Shaping a Minibinder Against VacJ

Let us begin with the surface that the binder comes to cover on our target, VacJ from Phaeodactylibacter. It is made of helical segments, loops and a little strand, and it mixes acidic side chains with aromatic and aliphatic ones.

Here is the target sequence: MDFYKINRTALVVKPKPALIEWANEVFPEQPLDYADMDQHDEADIFLLPDFEDVEDVLSHLKANVEDLLSVLLEGWSLDENDWPETLDWALFERFYDYHVETMVTDTIEED

And here is our starting point, a helical minibinder of 79 residues: SEEERKAYEKRAIALLALIPNADPEEFKEILDELFDVVRESGDLKIHHQVYTQIRVRKYLYSEEKRELAIEFLKKLRRL

The predicted pose of the binder on its target:
Amino acid sequence: MDFYKINRTALVVKPKPALIEWANEVFPEQPLDYADMDQHDEADIFLLPDFEDVEDVLSHLKANVEDLLSVLLEGWSLDENDWPETLDWALFERFYDYHVETMVTDTIEED
Amino acid sequence: SEEERKAYEKRAIALLALIPNADPEEFKEILDELFDVVRESGDLKIHHQVYTQIRVRKYLYSEEKRELAIEFLKKLRRL
Repeated sequence: MDFYKINRTALVVKPKPALIEWANEVFPEQPLDYADMDQHDEADIFLLPDFEDVEDVLSHLKANVEDLLSVLLEGWSLDENDWPETLDWALFERFYDYHVETMVTDTIEED
Repeated sequence: SEEERKAYEKRAIALLALIPNADPEEFKEILDELFDVVRESGDLKIHHQVYTQIRVRKYLYSEEKRELAIEFLKKLRRL
């Protein structure tokens, strides 16, 4: 097995209880239990540009938060009328925990 | 085209809405159609929607439906 460092920053995103509360309001027929779901769920991972420091990563995320939230919320509801009216950084932090990882290693040489 | 993407999106939503009341045989048929919709659309948003909806709810399914969902998700990841 070979190891290739890639010039990307990884954003790891996981739901918070508030997101699940919103999802259950939208689809009350199939309610989720956050504690059960969190034990079985997977994180969402986004490959970002390679930034020199965390402050630049945060600025980039904040500048693009509407697009980031749109991609995330589309997974929970395809109907945008179900979404909170304002897609801003405060909403992102209310719905998601996140962290940034700067050492990303690929085991595949391709592209 | 955007028109084709919207049609696939609408079809995916309709199929997902059938899941709560589907028995295992109906569920398998819904998953097979969802797979075709995702593959034919070639659209990342539709792929993520279908994957997410099944992924987060599979722990609620009966054992038979859960096994079908796990296999479906494996197929989607390879797509």

Every gain, loss and tie you will hear about, like every structure, is computed rather than measured. A script picks the mutations, always in the binder, and each design is built on the best design so far and compared with it.

We start in the binder's third helix with Q49E and R57A. The starting design cannot be placed reliably on the target, so we cannot say what either residue touches. The calculation disfavors the pair. The placement is still uncertain, leaving no contacts to explain why.

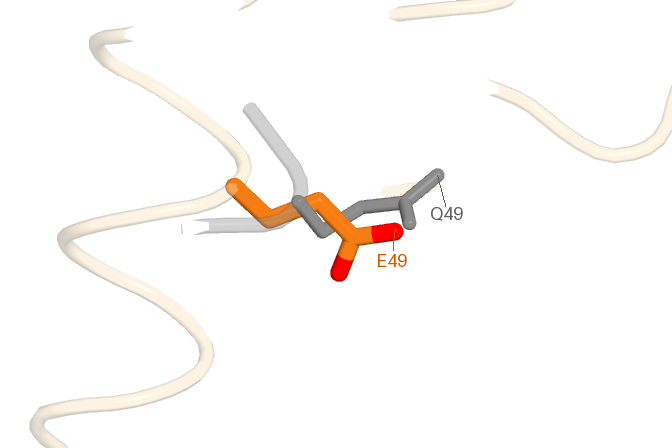
Q49E is shown with the old binder laid onto the new pose, the old side chain gray and the new orange; target residues, blue in close-ups, are too distant to be drawn here. Here and below, any dashes link polar atoms that lie close in one sampled model; the text goes by what most predictions agree on, which may be fewer bonds.

Next is K45Y, on the same helix, again with no known partners for the old residue. This design is inferior by the score. It has no dependable placement to interpret either, and we keep the starting sequence.

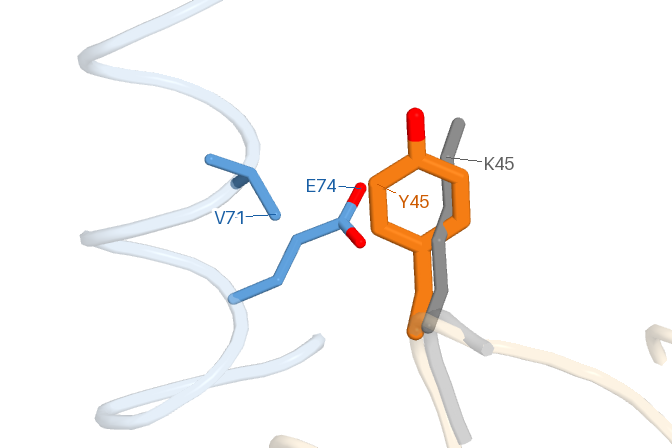
Binder mutation K45Y is shown near target V71 and E74.

Now take Q49F with Y51K, replacing a glutamine and a tyrosine whose contacts are likewise unknown. Together they are predicted to improve binding greatly, and we carry both forward. We now have a defined interface: F49 lies against target W76, S77 and L78, while K51 finds no lasting partner. The ring plausibly anchors the helix on a hydrophobic patch, though we cannot divide the credit between the mutations.

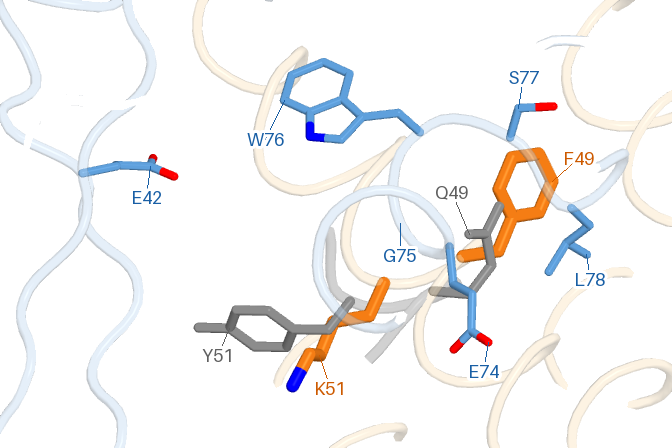
Q49F and Y51K appear with target E42 and the stretch from E74 to L78.

One turn along, Q53L replaces a glutamine that hydrogen bonds to the backbone of target G75 and W76. The mutation is predicted to impair binding. Leucine only grazes those residues, and binder R57 loses its contact with target F27 and its bond to target Q30. Exposed backbone here probably needs a polar partner.

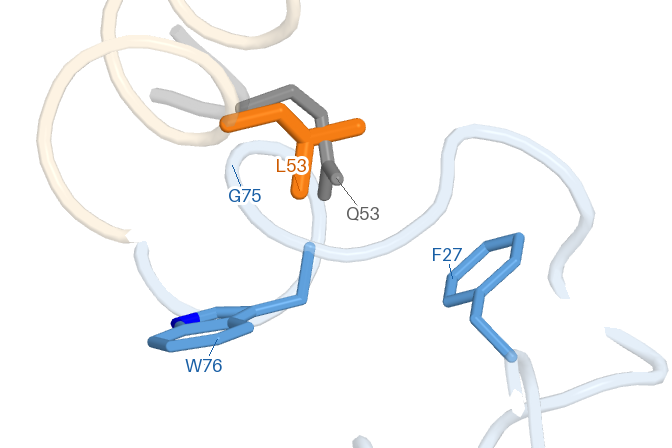
Here is Q53L beside target F27, G75 and W76.

A17E and R55S come together. In the first helix, A17 just brushes target F27; in the third, R55 forms a salt bridge with target D44. The calculation sees little difference, so neither is kept. E17 rests on target F27 and S55 hydrogen bonds to target E42. Elsewhere the binder gains contacts with target Q30 and V71 but loses its salt bridge to target E74, so gains and losses may cancel.

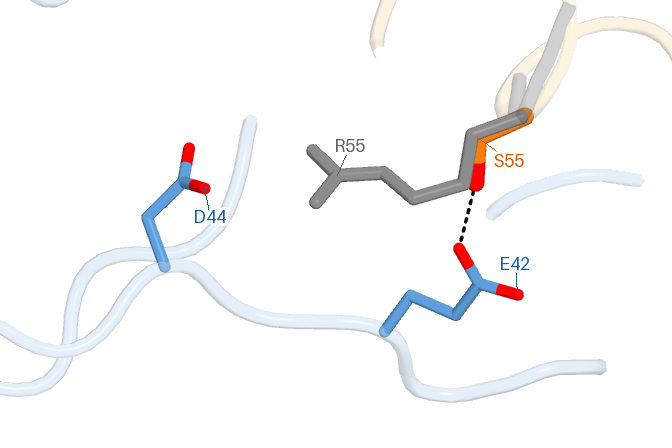
R55S is drawn with target E42 and D44.

What about R57I? This third-helix arginine lies across target F27, Q30 and L32 and hydrogen bonds to the backbone of that glutamine. The calculation strongly disfavors the change. Isoleucine holds no consistent contact, and binder F49 comes away from target W76 and S77. The arginine's reach and polar tip seem to steady the interface well beyond their own site.

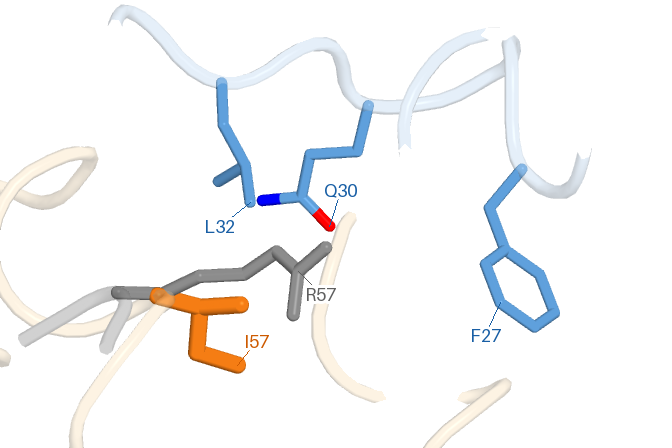
R57I is seen alongside target F27, Q30 and L32.

T52N changes a threonine in the third helix that sits against target G75 and W76. It is predicted to improve binding, and it joins the best design so far. Asparagine stays against target G75 and adds a hydrogen bond to its backbone. Glycine leaves its main chain accessible, and this short amide appears well placed to use it.

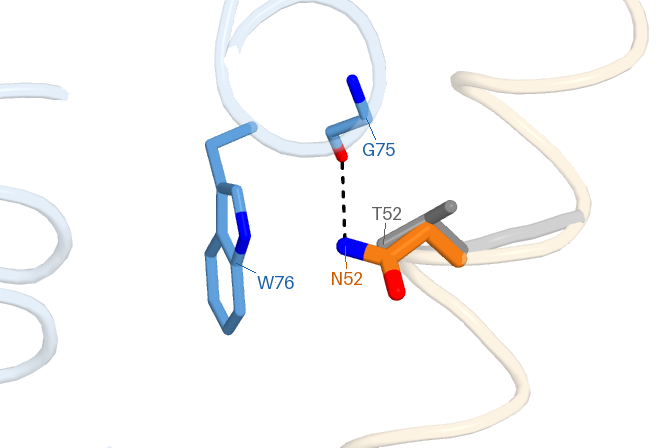
This view shows T52N with target G75 and W76.

A turn farther on, V56S replaces a valine nestled among target L32, M37 and W76. By the score, the result is inferior. Serine keeps the leucine and tryptophan contacts but loses the methionine, and although binder N52 now touches the tryptophan too, a small hydroxyl group is probably a poor match for such greasy surroundings.

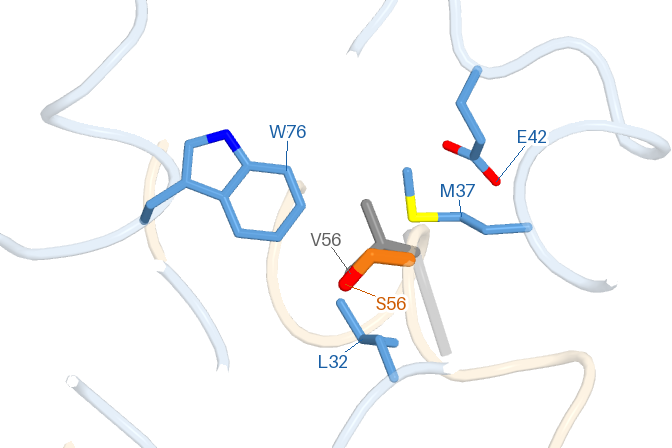
V56S appears among target L32, M37, E42 and W76.

With F49V we return to the ring that spans target W76, S77 and L78. This substitution is disfavored by the calculation. Valine reaches only the leucine, and binder Q53, R55 and R57 each lose an interaction. Being hydrophobic is apparently not enough; the ring's breadth may keep the whole helix seated.

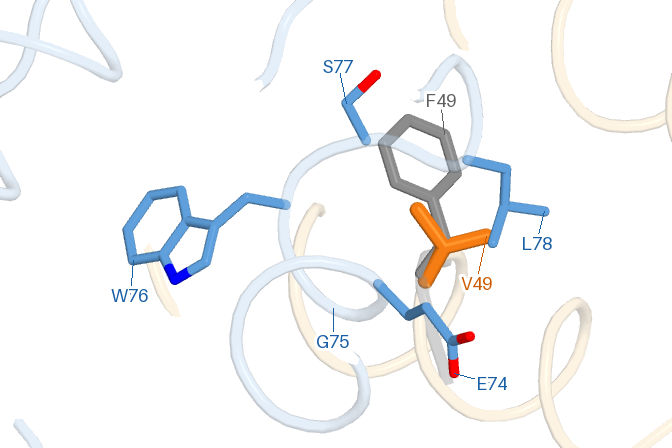
F49V is shown along target residues E74 through L78.

Consider A17R with Y59A. The alanine lightly touches target F27 and E29, and the tyrosine, in the third helix, leans on target H40. Predicted binding is essentially unchanged, and we leave both mutations behind. R17 contacts target F27 and forms a salt bridge with target E29, while A59 scarcely reaches target D36. One gain may offset one loss.

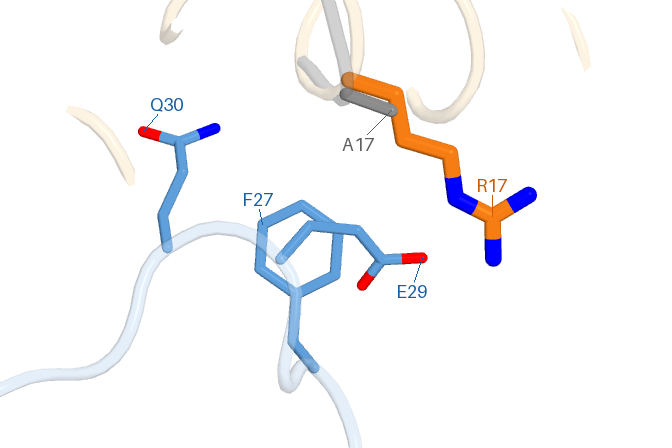
Here A17R is drawn with target F27, E29 and Q30.

N52Q and R55Y alter the asparagine bonded to target G75 and the arginine that engages target D44 and the backbone of target A43. This design is far inferior by the score. Q52 touches target G75 and W76 without the hydrogen bond, Y55 merely rests on target E42, and binder H48 loses its bond to the backbone of target V71. Trading polar bonds for simple contact is the likely cost.

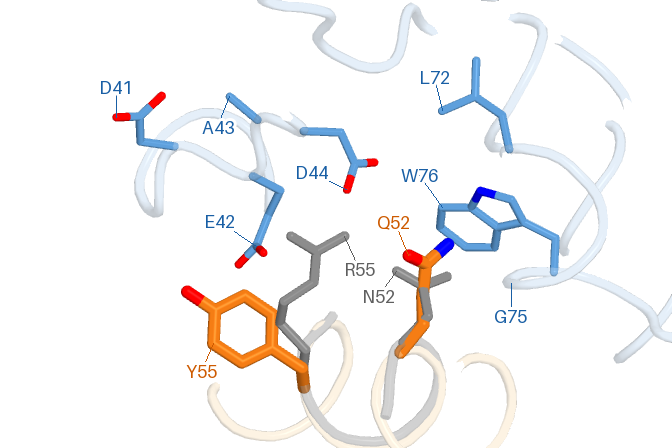
N52Q and R55Y are shown with target D41 through D44, L72, G75 and W76.

Then we have H48P with V56I. The histidine contacts target V71 and G75, bonding to the former's backbone, and binder V56 meets target L32, M37 and W76. The pair is predicted to impair binding severely. P48 hardly meets target G75, I56 loses target M37, and binder R57 slips off target F27 and L32. Proline may distort the third helix, or isoleucine may fit badly; we cannot separate the two.

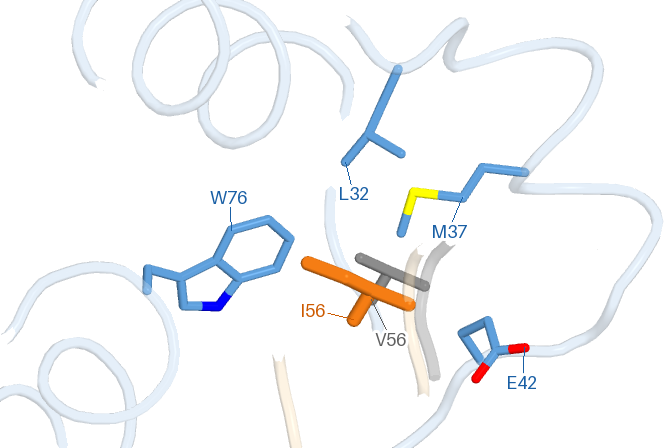
V56I is pictured with target L32, M37, E42 and W76.

Over in the first helix, E9M and I19L change a glutamate lying against target L78 and an isoleucine that skims target Q30. The calculation disfavors them. The new residues make much the same contacts, and the binder even gains hydrogen bonds to target Q30, so the contacts do not explain this result.

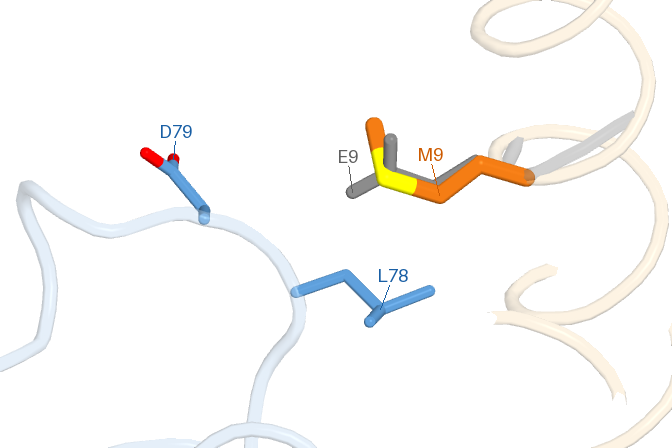
E9M is shown next to target L78 and D79.

Now K45Y, N52Q and Y59T arrive together. K45 has a salt bridge to target E74, N52 bonds to target G75, and Y59 touches target H40. The combination is heavily disfavored by the calculation. Y45 and Q52 keep contact but lose those polar interactions, and binder H48 loses its bond to target V71. T59 bonds to the backbone of target D36, and salt bridges form with target D38 and D41, apparently without making up the loss. Both designs containing Q52 fare badly, though neither isolates it.

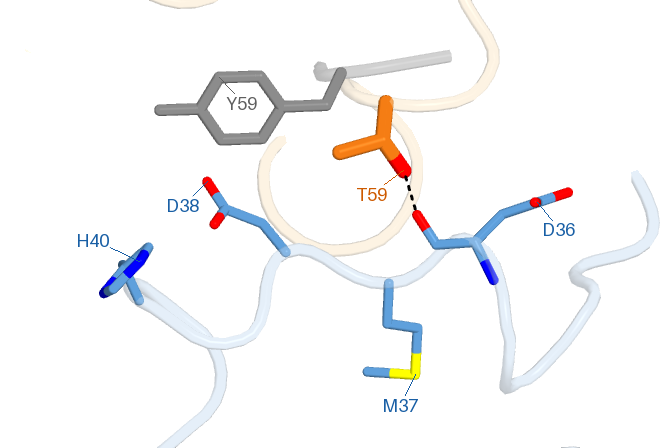
Y59T appears with target D36, M37, D38 and H40.

Another combination is E9N, N52R and R55Q. Beforehand, E9 touches target L78, N52 bonds to target G75, and R55 holds target A43 and D44. The calculation favors this design, and all three mutations stay. N9 keeps the leucine contact and Q55 settles against target D41. R52 takes over the salt bridge to target D44, bonds to the backbone of target D41 and E42, and lies along target G75 and W76. Linking these two target segments may outweigh the contacts that binder H48 loses, though the arginine is not tested alone.

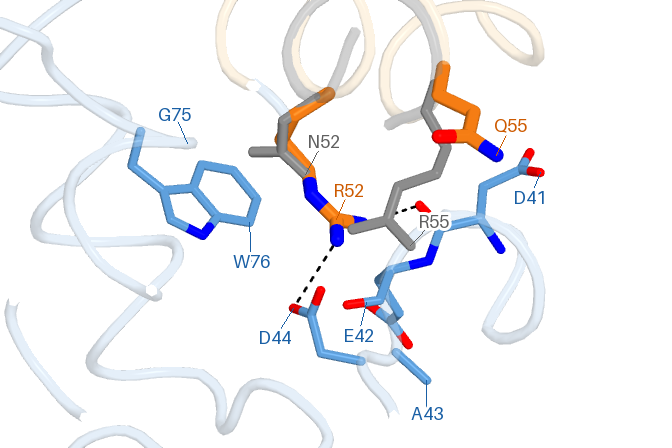
N52R and R55Q are drawn with target D41 through D44, G75 and W76.

On that background come A17K and H48Y. A17 now rests against target F27 and E29, while H48 makes only glancing contact with target D44, V71 and G75. The result is superior by the score and becomes the best design so far. K17 adds a salt bridge to target E29; Y48 hydrogen bonds to target D44 and covers target E74 and G75. Either could help, although a similar bridge from R17, paired with Y59A, brought no net gain.

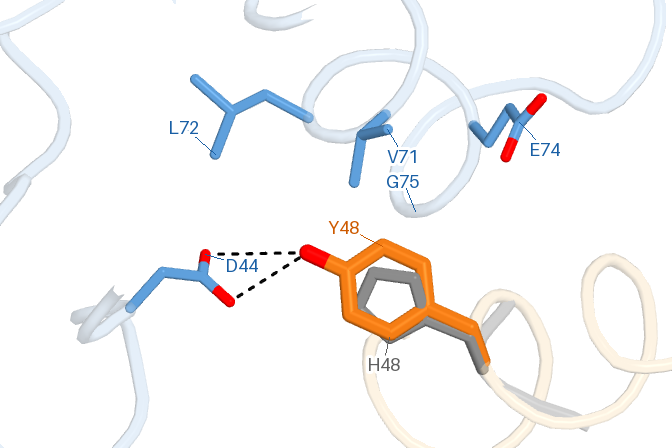
H48Y is seen with target D44, V71, L72, E74 and G75.

F49K and R52F exchange a ring and a positive charge. F49 covers target W76 through L78, and R52 links the target's D41 to D44 segment with its G75 and W76. The exchange is predicted to impair binding drastically. The binder can no longer be placed with any certainty, which suggests that ring and charge each need their own patch of target.

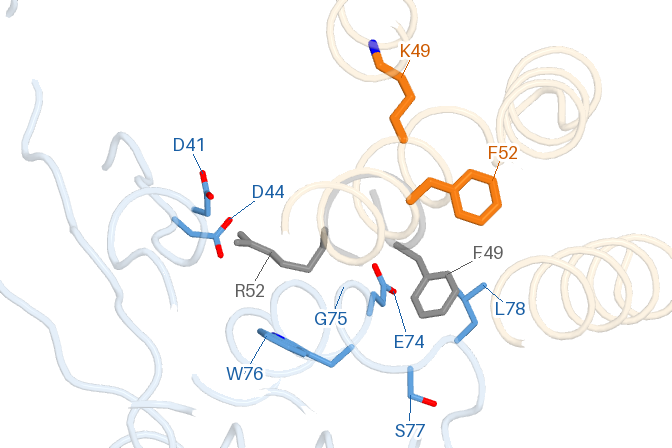
F49K and R52F are laid onto the earlier design's pose, with target D41, D44 and E74 through L78.

R52T with L60Y changes that same arginine and a third-helix leucine touching target Q30. The calculation disfavors this pair. T52 contacts only target G75, while Y60 meets target L32 and D36 and bonds to the backbone of target D33. Other contacts shift, with gains at target L78 and losses at target D41. Giving up the arginine's polar network probably outweighs the additions.

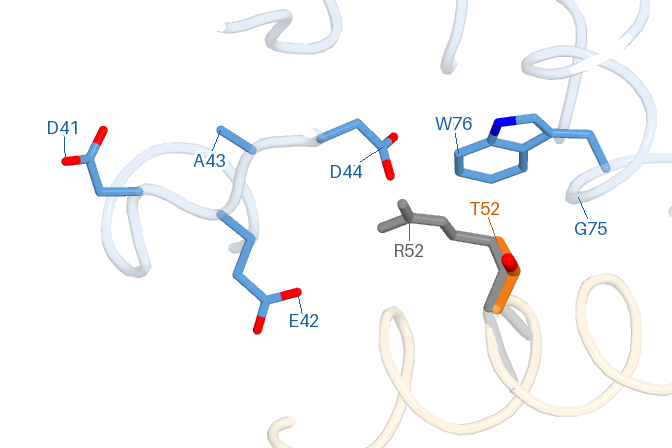
R52T is shown with target D41 through D44, G75 and W76.

N9Q lengthens the first-helix amide that touches target L78. By the score it is about even, so N9 stays. Glutamine keeps the contact and adds a hydrogen bond to the leucine's backbone, which perhaps only replaces a bond to water.

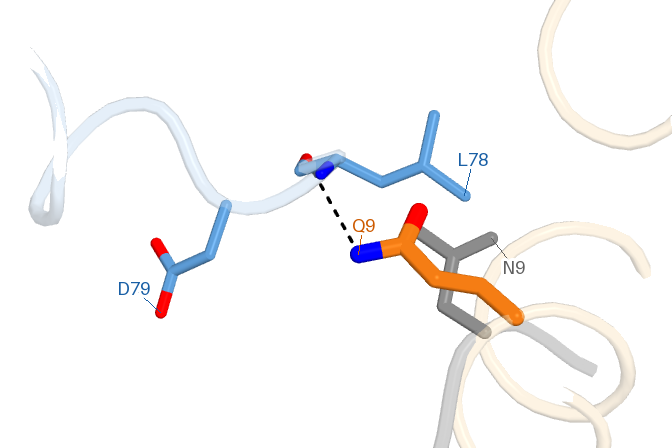
N9Q appears beside target L78 and D79.

The best design overall therefore carries E9N, A17K, H48Y, Q49F, Y51K, T52R and R55Q. It is far superior to the start by the score, and its interface is modelled with confidence.

Its sequence is: SEEERKAYNKRAIALLKLIPNADPEEFKEILDELFDVVRESGDLKIHYFVKRQIQVRKYLYSEEKRELAIEFLKKLRRL

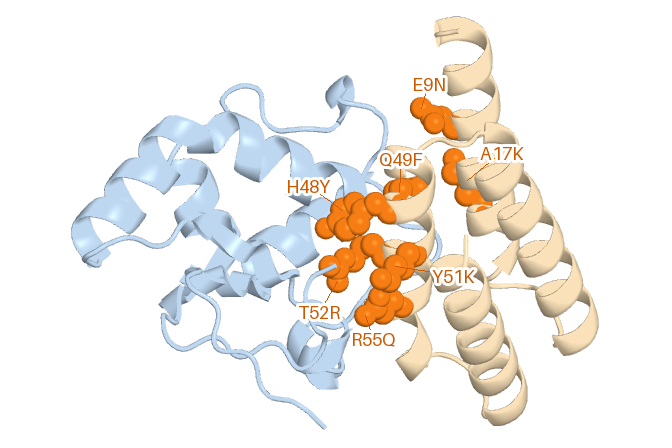
The whole final complex shows the target in pale blue, the binder in pale orange, and side chains that differ from the start as orange spheres.

So what does this target want? The predictions favor an interface carried by the binder's third helix. They favor a broad hydrophobic ring at binder position 49, over target W76 to L78, and a compact nonpolar valine at 56, among target L32, M37 and W76. Around these go polar side chains that reach target backbone: glutamine at 53, arginine at 57, and arginine at 52, which also pairs with target D44. Tyrosine at 48 and lysine at 17 are favored together, each meeting a target acid, while binder positions 9, 17, 55 and 59 accept some variety.

What the predictions advise against in the binder is shrinking the ring at 49, putting serine at 56, or replacing the hydrogen bonding side chains at 53 and 57 with aliphatic ones. On the weaker evidence of combined mutations, they also discourage proline at 48, lysine at 49, and glutamine or phenylalanine at 52.